The target is a DUF7344 domain-containing protein from Halomarina, or possibly one domain of it, and the binder is a 63-residue, three-helix minibinder.

Target sequence: MGTDEVLATNSREATIDETLRVLADHERRYVCYYLHREGSMDVDTLARWVAATKAGSHPSADDLTATGVALRHVHLPTLADTGIVEYDREEGVARLAEDAPFVRELLAVTGVELE

Starting binder: FEEEFLSLLREFSEAPDERAEKVKRKLMELLRRRFGGNPERFEWALKVATWALEAIRRRRRRR

Predicted starting complex, target first:
Amino acid sequence: MGTDEVLATNSREATIDETLRVLADHERRYVCYYLHREGSMDVDTLARWVAATKAGSHPSADDLTATGVALRHVHLPTLADTGIVEYDREEGVARLAEDAPFVRELLAVTGVELE
Amino acid sequence: FEEEFLSLLREFSEAPDERAEKVKRKLMELLRRRFGGNPERFEWALKVATWALEAIRRRRRRR
């Protein structure tokens, strides 16, 4: 349980507990949903879509700004740190990580709303 | 845990409506078994599971 478990958990894949913690936030779930659906997205577009989903309509300028800040500084870094998302901060693009099988399978079973 | 969690969600997505409720109960039992001693972790798991079940229901309605 101790030393061996610690070494094993450092293989790029977050533990299931960490993954559930990260995905318990509804904004991060919206992010994952849209990235799964679209593949790769620029962060500005992603922020507009997430903000619109939260608002149920056109988001206010303040809501869009707040969502964009949260994505760049909290959500995308958190998702990247746990291996769920690849976030290129300089290019301002994000994509779902190829090596995130639990999350990808979760999104496949739930997120195939368009298909 | 991961495999069982995903397997139950997949079964829920494929099952007819009458069986789907039984599968949902099995999923909730899995969460209680794995996280019942830790309310914070249980709440994380419940939020994800509830969202996933609702997303599956939306997908089924469109079909």
């Amino acid at each position: 349980m101790g030393t061996d478990e610690v070494l094993a958990t450092n293989s790029r894949e977050a533990t299931i507990d960490e993954t559930l913690r990260v995905l318990a936030d509804h904004e991060r779930r919206y992010v994952c949903y849209y990235l799964h659906r679209e593949g790769s997205m620029d962060v500005d577009t992603l922020a507009r879509w997430v903000a619109a989903t939260k608002a149920g309509s056109h988001p206010s300028a303040d809501d869009l700004t707040a969502t964009g800040v949260a994505l760049r500084h909290v959500h995308l870094p958190t998702l990247a740190d746990t291996g769920i998302v690849e976030y290129d901060r300089e290019e301002g693009v994000a994509r779902l990580a190829e090596d995130a099988p639990f999350v990808r399978e979760l999104l496949a079973v739930t997120g195939v709303e368009l298909e | 845990f991961e495999e069982e969690f995903l397997s139950l969600l997949r079964e829920f997505s494929e099952a007819p409506d009458e069986r789907a409720e039984k599968v949902k109960r099995k999923l909730m039992e899995l969460l209680r078994r794995r996280f019942g001693g830790n309310p914070e972790r249980f709440e994380w798991a419940l939020k994800v599971a509830t969202w996933a079940l609702e997303a599956i229901r939306r997908r089924r309605r469109r079909r």

The site is mostly helical. One stretch of the target presents I16, L20, L23 and A24 beside the charged D17, R21 and R29; another presents F102, L106, V109 and T110 beside E105 and runs into an acidic tail. All structures and effects here come from comparing computed models of the complex, and none is measured. Each variant is built on, and compared with, the best design so far, which I call the parent sequence.

## Variant 1: positions 6 and 10

When introduced into this binder, L6→G/R10→K is predicted to impair binding. In helix 1, L6 lies against target F102, E105 and L106, while R10 forms a salt bridge with target E105 and rests on V109. Glycine only brushes E105, and lysine keeps the charge but loses the bridge. Either loss could matter, as could glycine's tendency to loosen a helix.

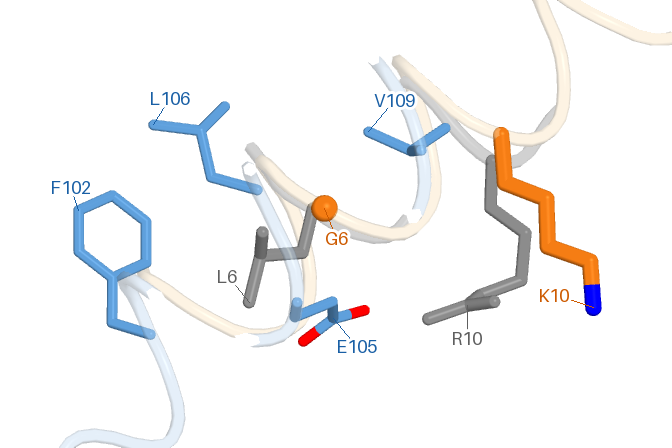
L6→G/R10→K near target F102, E105, L106 and V109, with old side chains gray, new ones orange and target residues blue. In every panel, a dashed line is a polar contact in that particular model; the description keeps to bonds found in a majority of the models.

## Variant 2: positions 2 and 48

It seems from the prediction that the E2→Q/V48→K variant binds far less strongly than the parent sequence, and no reliable complex emerges. Binder E2 normally touches target I16 and F102, and V48, in helix 3, sits on target L20 and L23. Glutamine is a mild substitution, so I suspect the lysine, which would push a charge between two leucines.

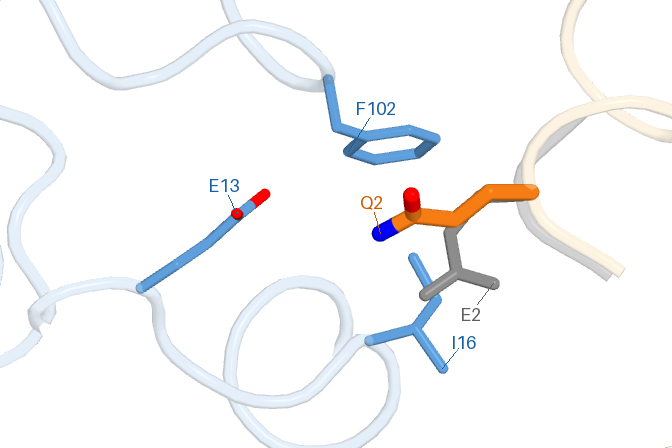
E2→Q near target E13, I16 and F102, with the variant laid onto the earlier design's pose.

## Variant 3: positions 2, 10 and 59

Put simply, E2→L/R10→Y/R59→H makes the modelled binder stick less tightly. L2 keeps the contacts with target I16 and F102. Y10 still covers target V109 but cannot form the salt bridge to E105, and H59 moves a hydrogen bond from the target backbone at V109 to G111. The missing bridge echoes variant 1, though neither variant isolates it.

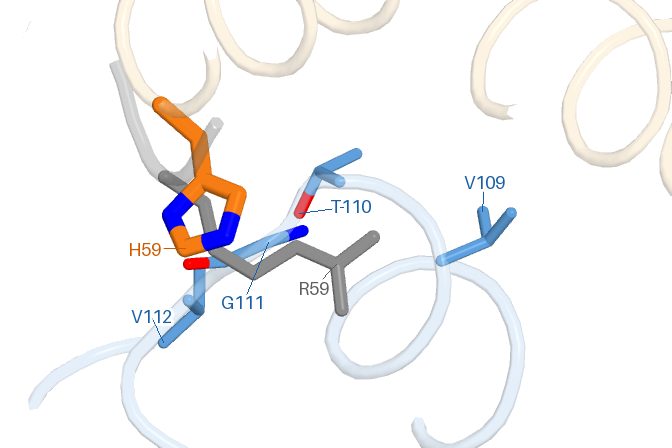
R59→H beside target V109, T110, G111 and V112.

## Variant 4: positions 51 and 52

The edits W51→Y/A52→G severely impair predicted binding. The broad ring of binder W51 spans the site, reaching target R29, L106 and T110, while A52 grazes the last two. Neither replacement holds a steady contact, the binder shifts, and its L9 leaves target V109. A smaller ring next to a flexible glycine probably seats helix 3 poorly.

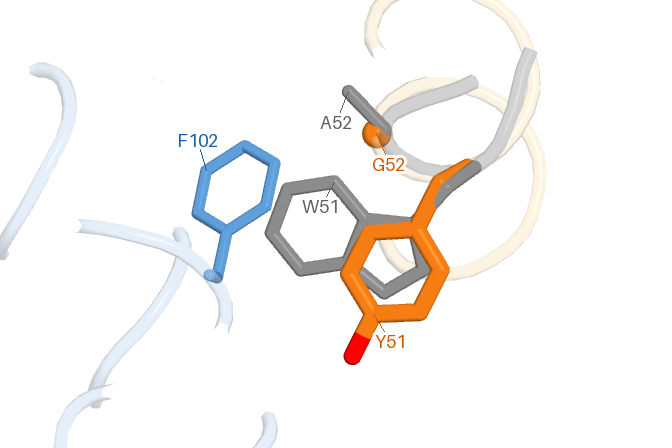
W51→Y/A52→G with target F102, the old binder laid onto the new pose.

## Variant 5: positions 2, 34 and 41

The E2→Q/R34→Y/R41→K variant is predicted to bind about as strongly as the parent sequence. Q2 preserves the contacts with target I16 and F102, which points further toward V48→K as the trouble in variant 2. Y34 gives up a salt bridge to target D17, but K41 maintains the one R41 made, so a single positive partner may suffice. The parent sequence stays.

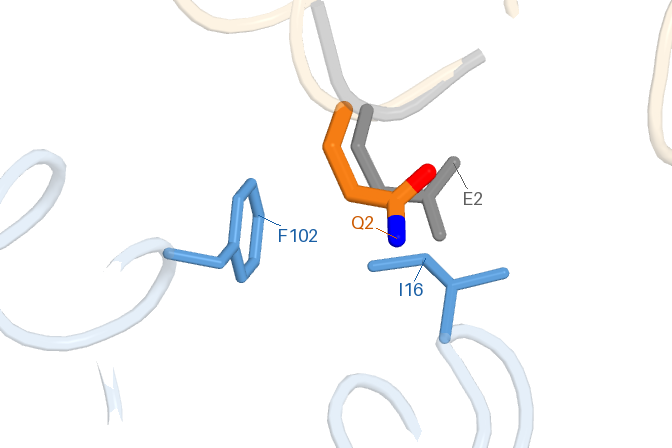
E2→Q against target I16 and F102.

## Variant 6: positions 1 and 35

With F1→L/F35→A, the binder is expected to stick less tightly. F1, at the N-terminus, covers target I16, whereas leucine just skims target E13. F35, in helix 2, covers target L20, which alanine cannot reach. Binder W44 also slips off L20, and R41 fits less closely against target D17, suggesting that this whole end of the interface loosens.

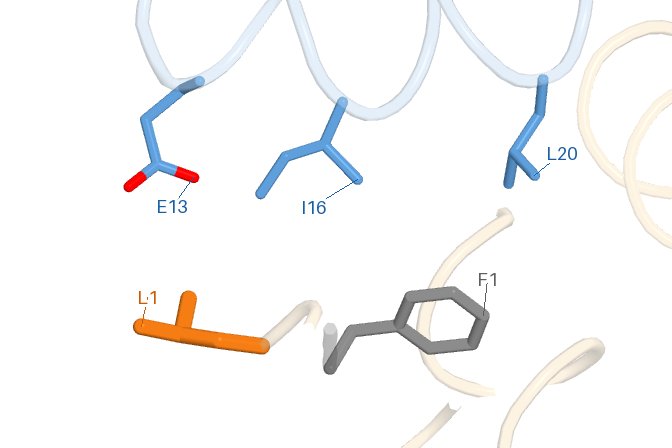
F1→L near target E13, I16 and L20.

## Variant 7: positions 5, 34 and 56

Introducing F5→L/R34→Q/I56→M sharply impairs predicted binding. L5 still meets target F102, and M56 adds target V109 to the T110 contact of I56. Q34 drops its bridge to target D17, a loss tolerated in variant 5, and binder L9 comes off V109. The contacts don't explain so large an effect, though leucine may be a poor substitute for the aromatic ring.

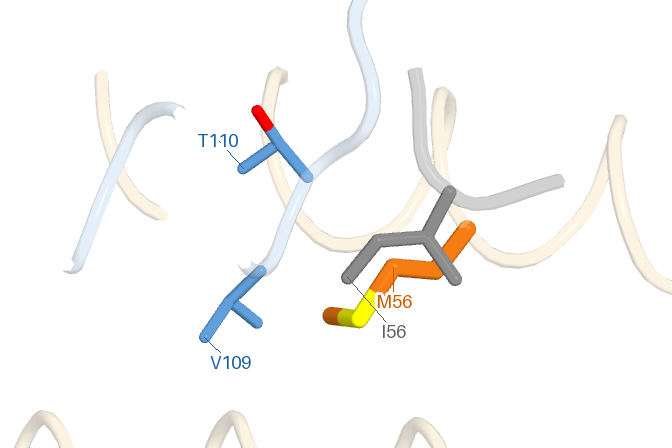
I56→M against target V109 and T110.

## Variant 8: positions 13, 34 and 52

The S13→T/R34→K/A52→R variant appears in the model to bind much less strongly, with no dependable placement on the target. Binder S13 has no steady contact to lose, and lysine retains the charge with which R34 meets target D17. The likelier cause is R52, a long, charged side chain where alanine sat just off target L106 and T110.

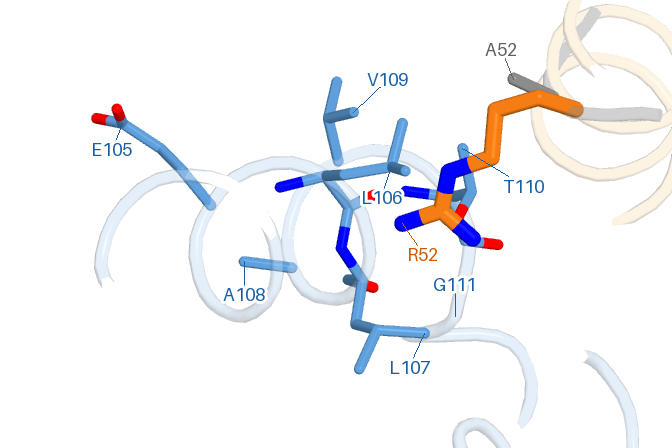
A52→R beside target residues E105 through G111, with the variant laid onto the earlier design's pose.

## Variant 9: positions 6, 52 and 58

In short, L6→E/A52→R/R58→M leaves the binder predicted to stick far less tightly, again without a credible complex. Arginine returns at binder position 52, and glutamate at 6 would face the nonpolar target F102 and L106 and the like charge of E105. Either could be enough. Binder R58 only grazes target E113, so it has little contact to lose.

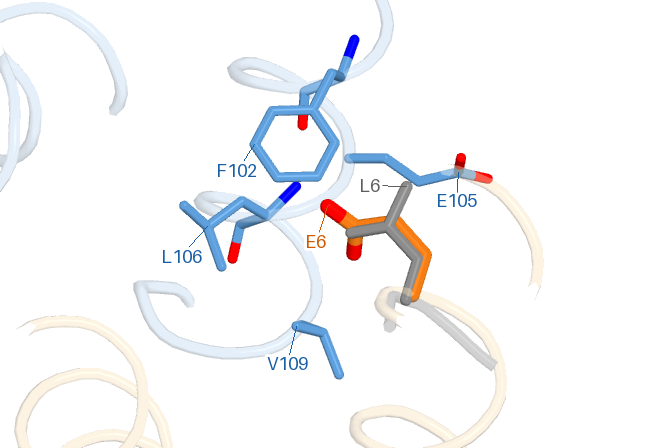
L6→E near target F102, E105, L106 and V109, with the variant laid onto the earlier design's pose.

## Variant 10: positions 5 and 63

Placed in this binder, F5→P/R63→M greatly impairs computed binding. Position 63 holds no steady contact before or after. Proline removes the ring that lay on target F102 and, lacking a backbone NH, probably disturbs helix 1. The damage spreads, with binder L9 losing target V109 and binder R34 losing its bridge to D17.

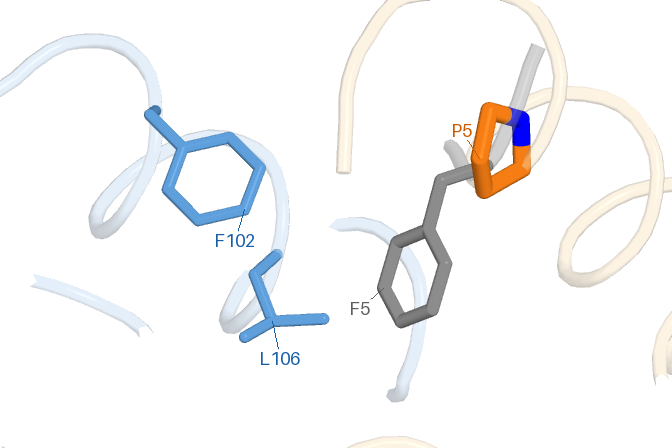
F5→P near target F102 and L106.

## Variant 11: positions 2, 59 and 63

The E2→F/R59→L/R63→N variant is predicted to bind less strongly than the parent sequence. F2 adds target T19 to the I16 and F102 contacts, and N63 stays free. L59 cannot donate a side-chain hydrogen bond to the backbone of target V109 and merely brushes T110 and G111. As in variant 3, losing that bond is a plausible cost.

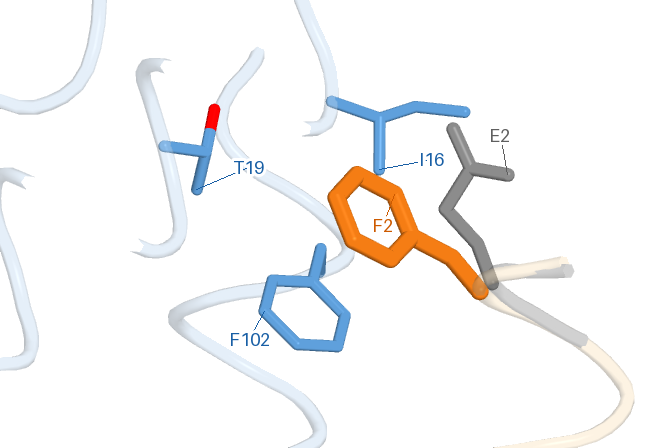
E2→F against target I16, T19 and F102, with the old binder laid onto the new pose.

## Variant 12: positions 5 and 51

Simply put, F5→N/W51→I makes the modelled binder stick far less tightly, and it finds no trustworthy position. Two aromatic contacts go at once: F5 on target F102, and W51 across target R29, L106 and T110. Asparagine is small and polar, and isoleucine presumably lacks tryptophan's reach, but their shares cannot be separated.

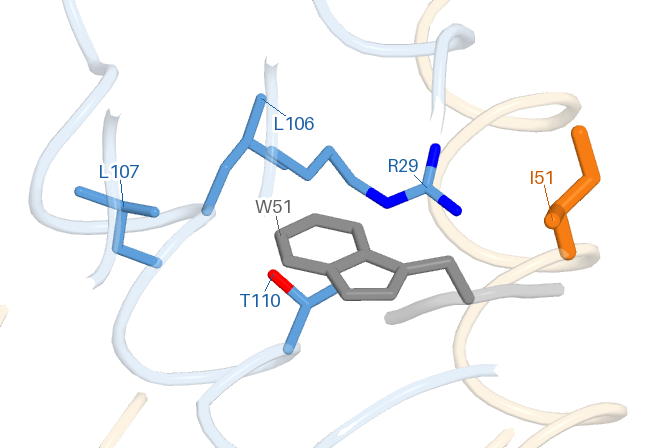
W51→I near target R29, L106, L107 and T110.

## Variant 13: positions 2, 9 and 52

Together, E2→Q/L9→V/A52→L is predicted to impair binding. Q2 keeps its usual contacts, and the shorter V9 still reaches target V109. L52 now presses on target L106, as does binder F5, while W51 loses that contact. Leucine may crowd the tryptophan, although valine, a weaker helix former, could also contribute.

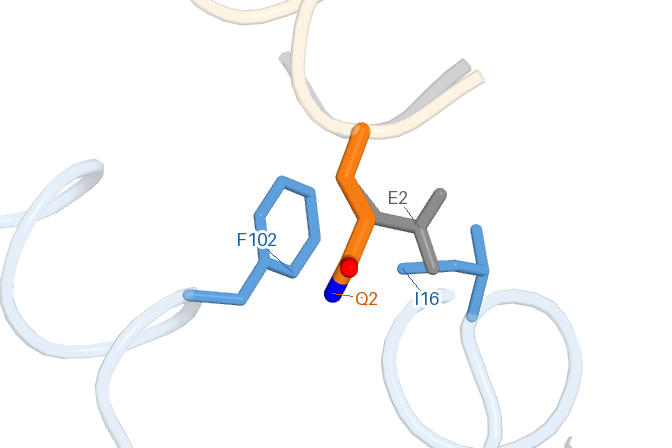
E2→Q beside target I16 and F102.

## Variant 14: positions 44, 45 and 62

By prediction, the W44→E/A45→I/R62→S variant binds far less strongly than the parent sequence. E44 keeps tryptophan's contacts with target R21 and A24 but not L20, which the bulkier I45 now presses against. S62 loses a salt bridge to target E113. Crowding at 45, a negative charge near target D17 and the lost bridge are all possible causes.

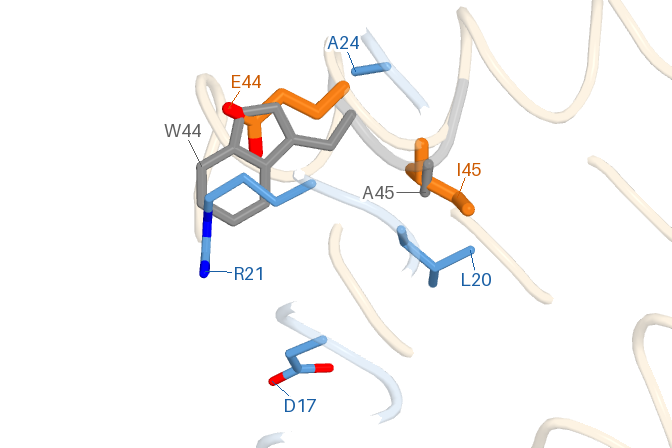
W44→E/A45→I near target D17, L20, R21 and A24.

## Variant 15: positions 5 and 51

The pair F5→Y/W51→Q is expected to make the binder stick less tightly. Y5 keeps a ring on target F102. Q51 retains target R29 but lets go of L106 and T110, so it no longer spans the site. That seems the likelier cost, though tyrosine's added hydroxyl is not tested alone.

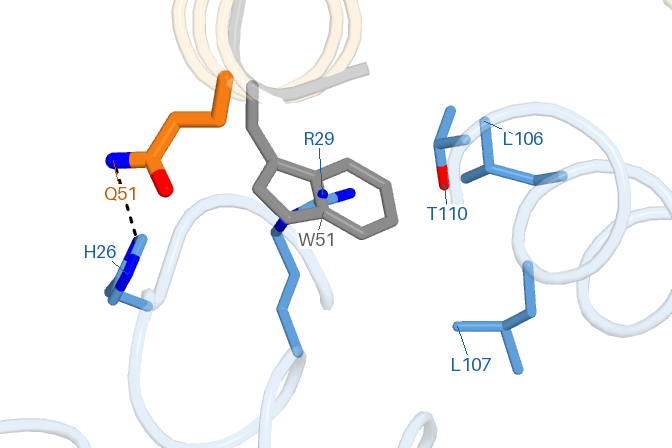
W51→Q near target H26, R29, L106, L107 and T110.

## Variant 16: positions 2, 6 and 59

When introduced into this binder, E2→K/L6→M/R59→K has essentially no effect on predicted binding. K2 touches target I16 and F102 despite the reversed charge. M6 keeps leucine's contacts and adds target V109, and K59 preserves the hydrogen bond to that residue's backbone. Binder W51 loses target L106 without evident penalty, so that contact alone seems dispensable. The parent sequence is unchanged.

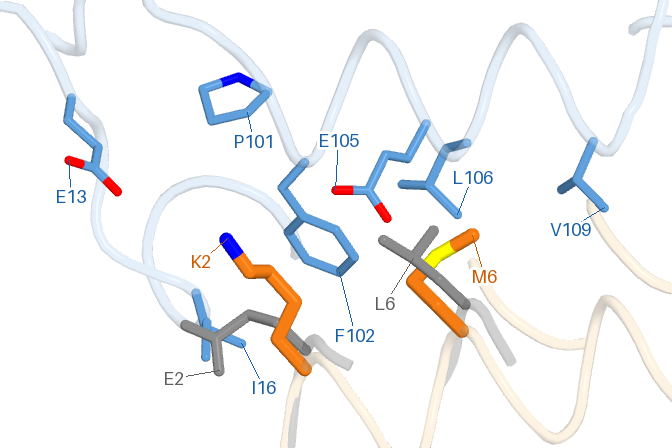
L6→M/E2→K among target E13, I16, P101, F102, E105, L106 and V109.

## Variant 17: positions 2, 24 and 44

It seems from the model that the E2→P/K24→R/W44→N variant binds more strongly than the parent sequence. P2 keeps target I16 and F102, and proline often suits the start of a helix. Binder position 24 makes no steady contact either way. N44 holds target R21 and A24 but releases L20, so that same loss is unlikely to explain variant 14. Binder R34 gains a salt bridge to target E13. No edit can be credited alone, and all three enter the parent sequence.

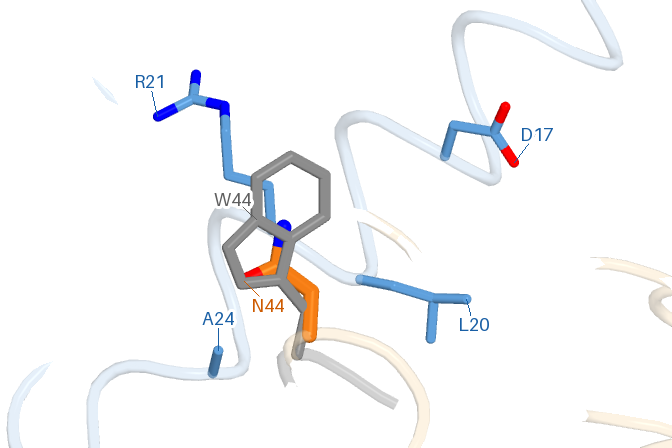
W44→N near target D17, L20, R21 and A24.

## Variant 18: positions 47 and 63

Put simply, K47→T/R63→Q makes the binder stick more tightly in the prediction. T47 rests on target A24 as lysine did, Q63 stays free, and binder R34 loses its new bridge to target E13. The contacts don't account for the gain, though removing a positive charge near target R29 might help. Both edits are carried forward.

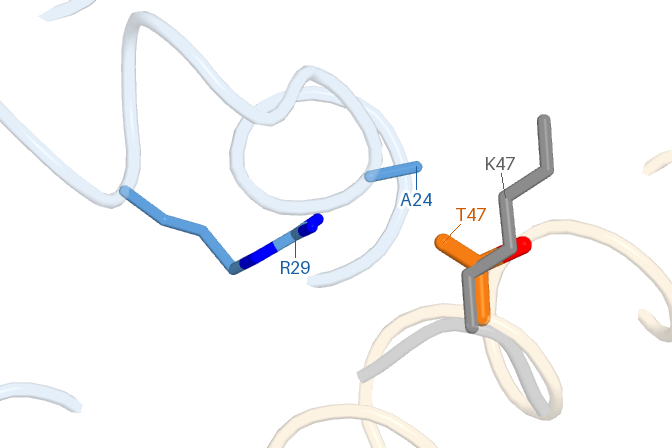
K47→T beside target A24 and R29.

## The resulting design

The best design overall carries E2→P/K24→R/W44→N/K47→T/R63→Q. It is predicted to bind better than the starting binder, and its interface is modelled with confidence.

Final binder: FPEEFLSLLREFSEAPDERAEKVRRKLMELLRRRFGGNPERFENALTVATWALEAIRRRRRRQ

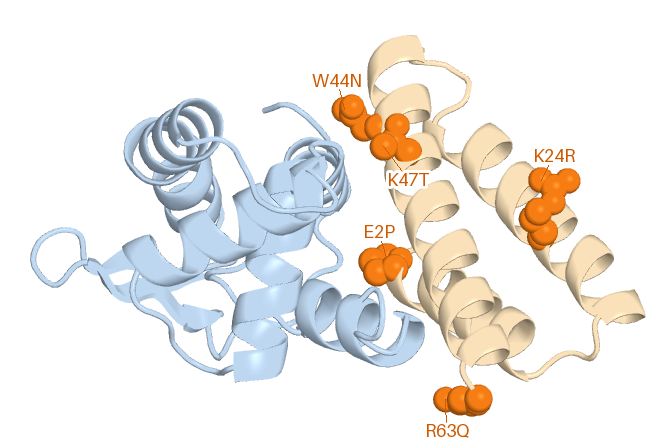
The whole final complex, with the target pale blue, the binder pale orange and side chains that differ from the start as orange spheres.

## What this target wants

Since every variant combines edits, these preferences are inferences. The predictions favor a nonpolar core: on the binder, phenylalanine at 5 against target F102, leucine or methionine at 6 against F102 and L106, leucine at 9 against V109, valine at 48 against L20 and L23, and tryptophan at 51 stretching from R29 to T110. They also favor keeping binder F1 and F35 over target I16 and L20.

Around that core, they favor arginine at binder position 10 for target E105, a positive side chain at 41 for D17, and arginine or lysine at 59 for the V109 backbone. Binder position 34 can do without its salt bridge, and so apparently can R62, which in the final design lies against target E115 instead of bridging to E113. Binder position 2 accepts varied side chains, and the best design has proline there, with the small polar N44 and T47 beside target A24.

The predictions disfavor charge at binder positions 6, 48 and 52, glycine or proline within the contacting turns at 5, 6 and 52, and any of the tested replacements for F5 or W51. Extra bulk at 45 or 52 also appears only in variants with weaker predicted binding, so alanine is the favored choice at both.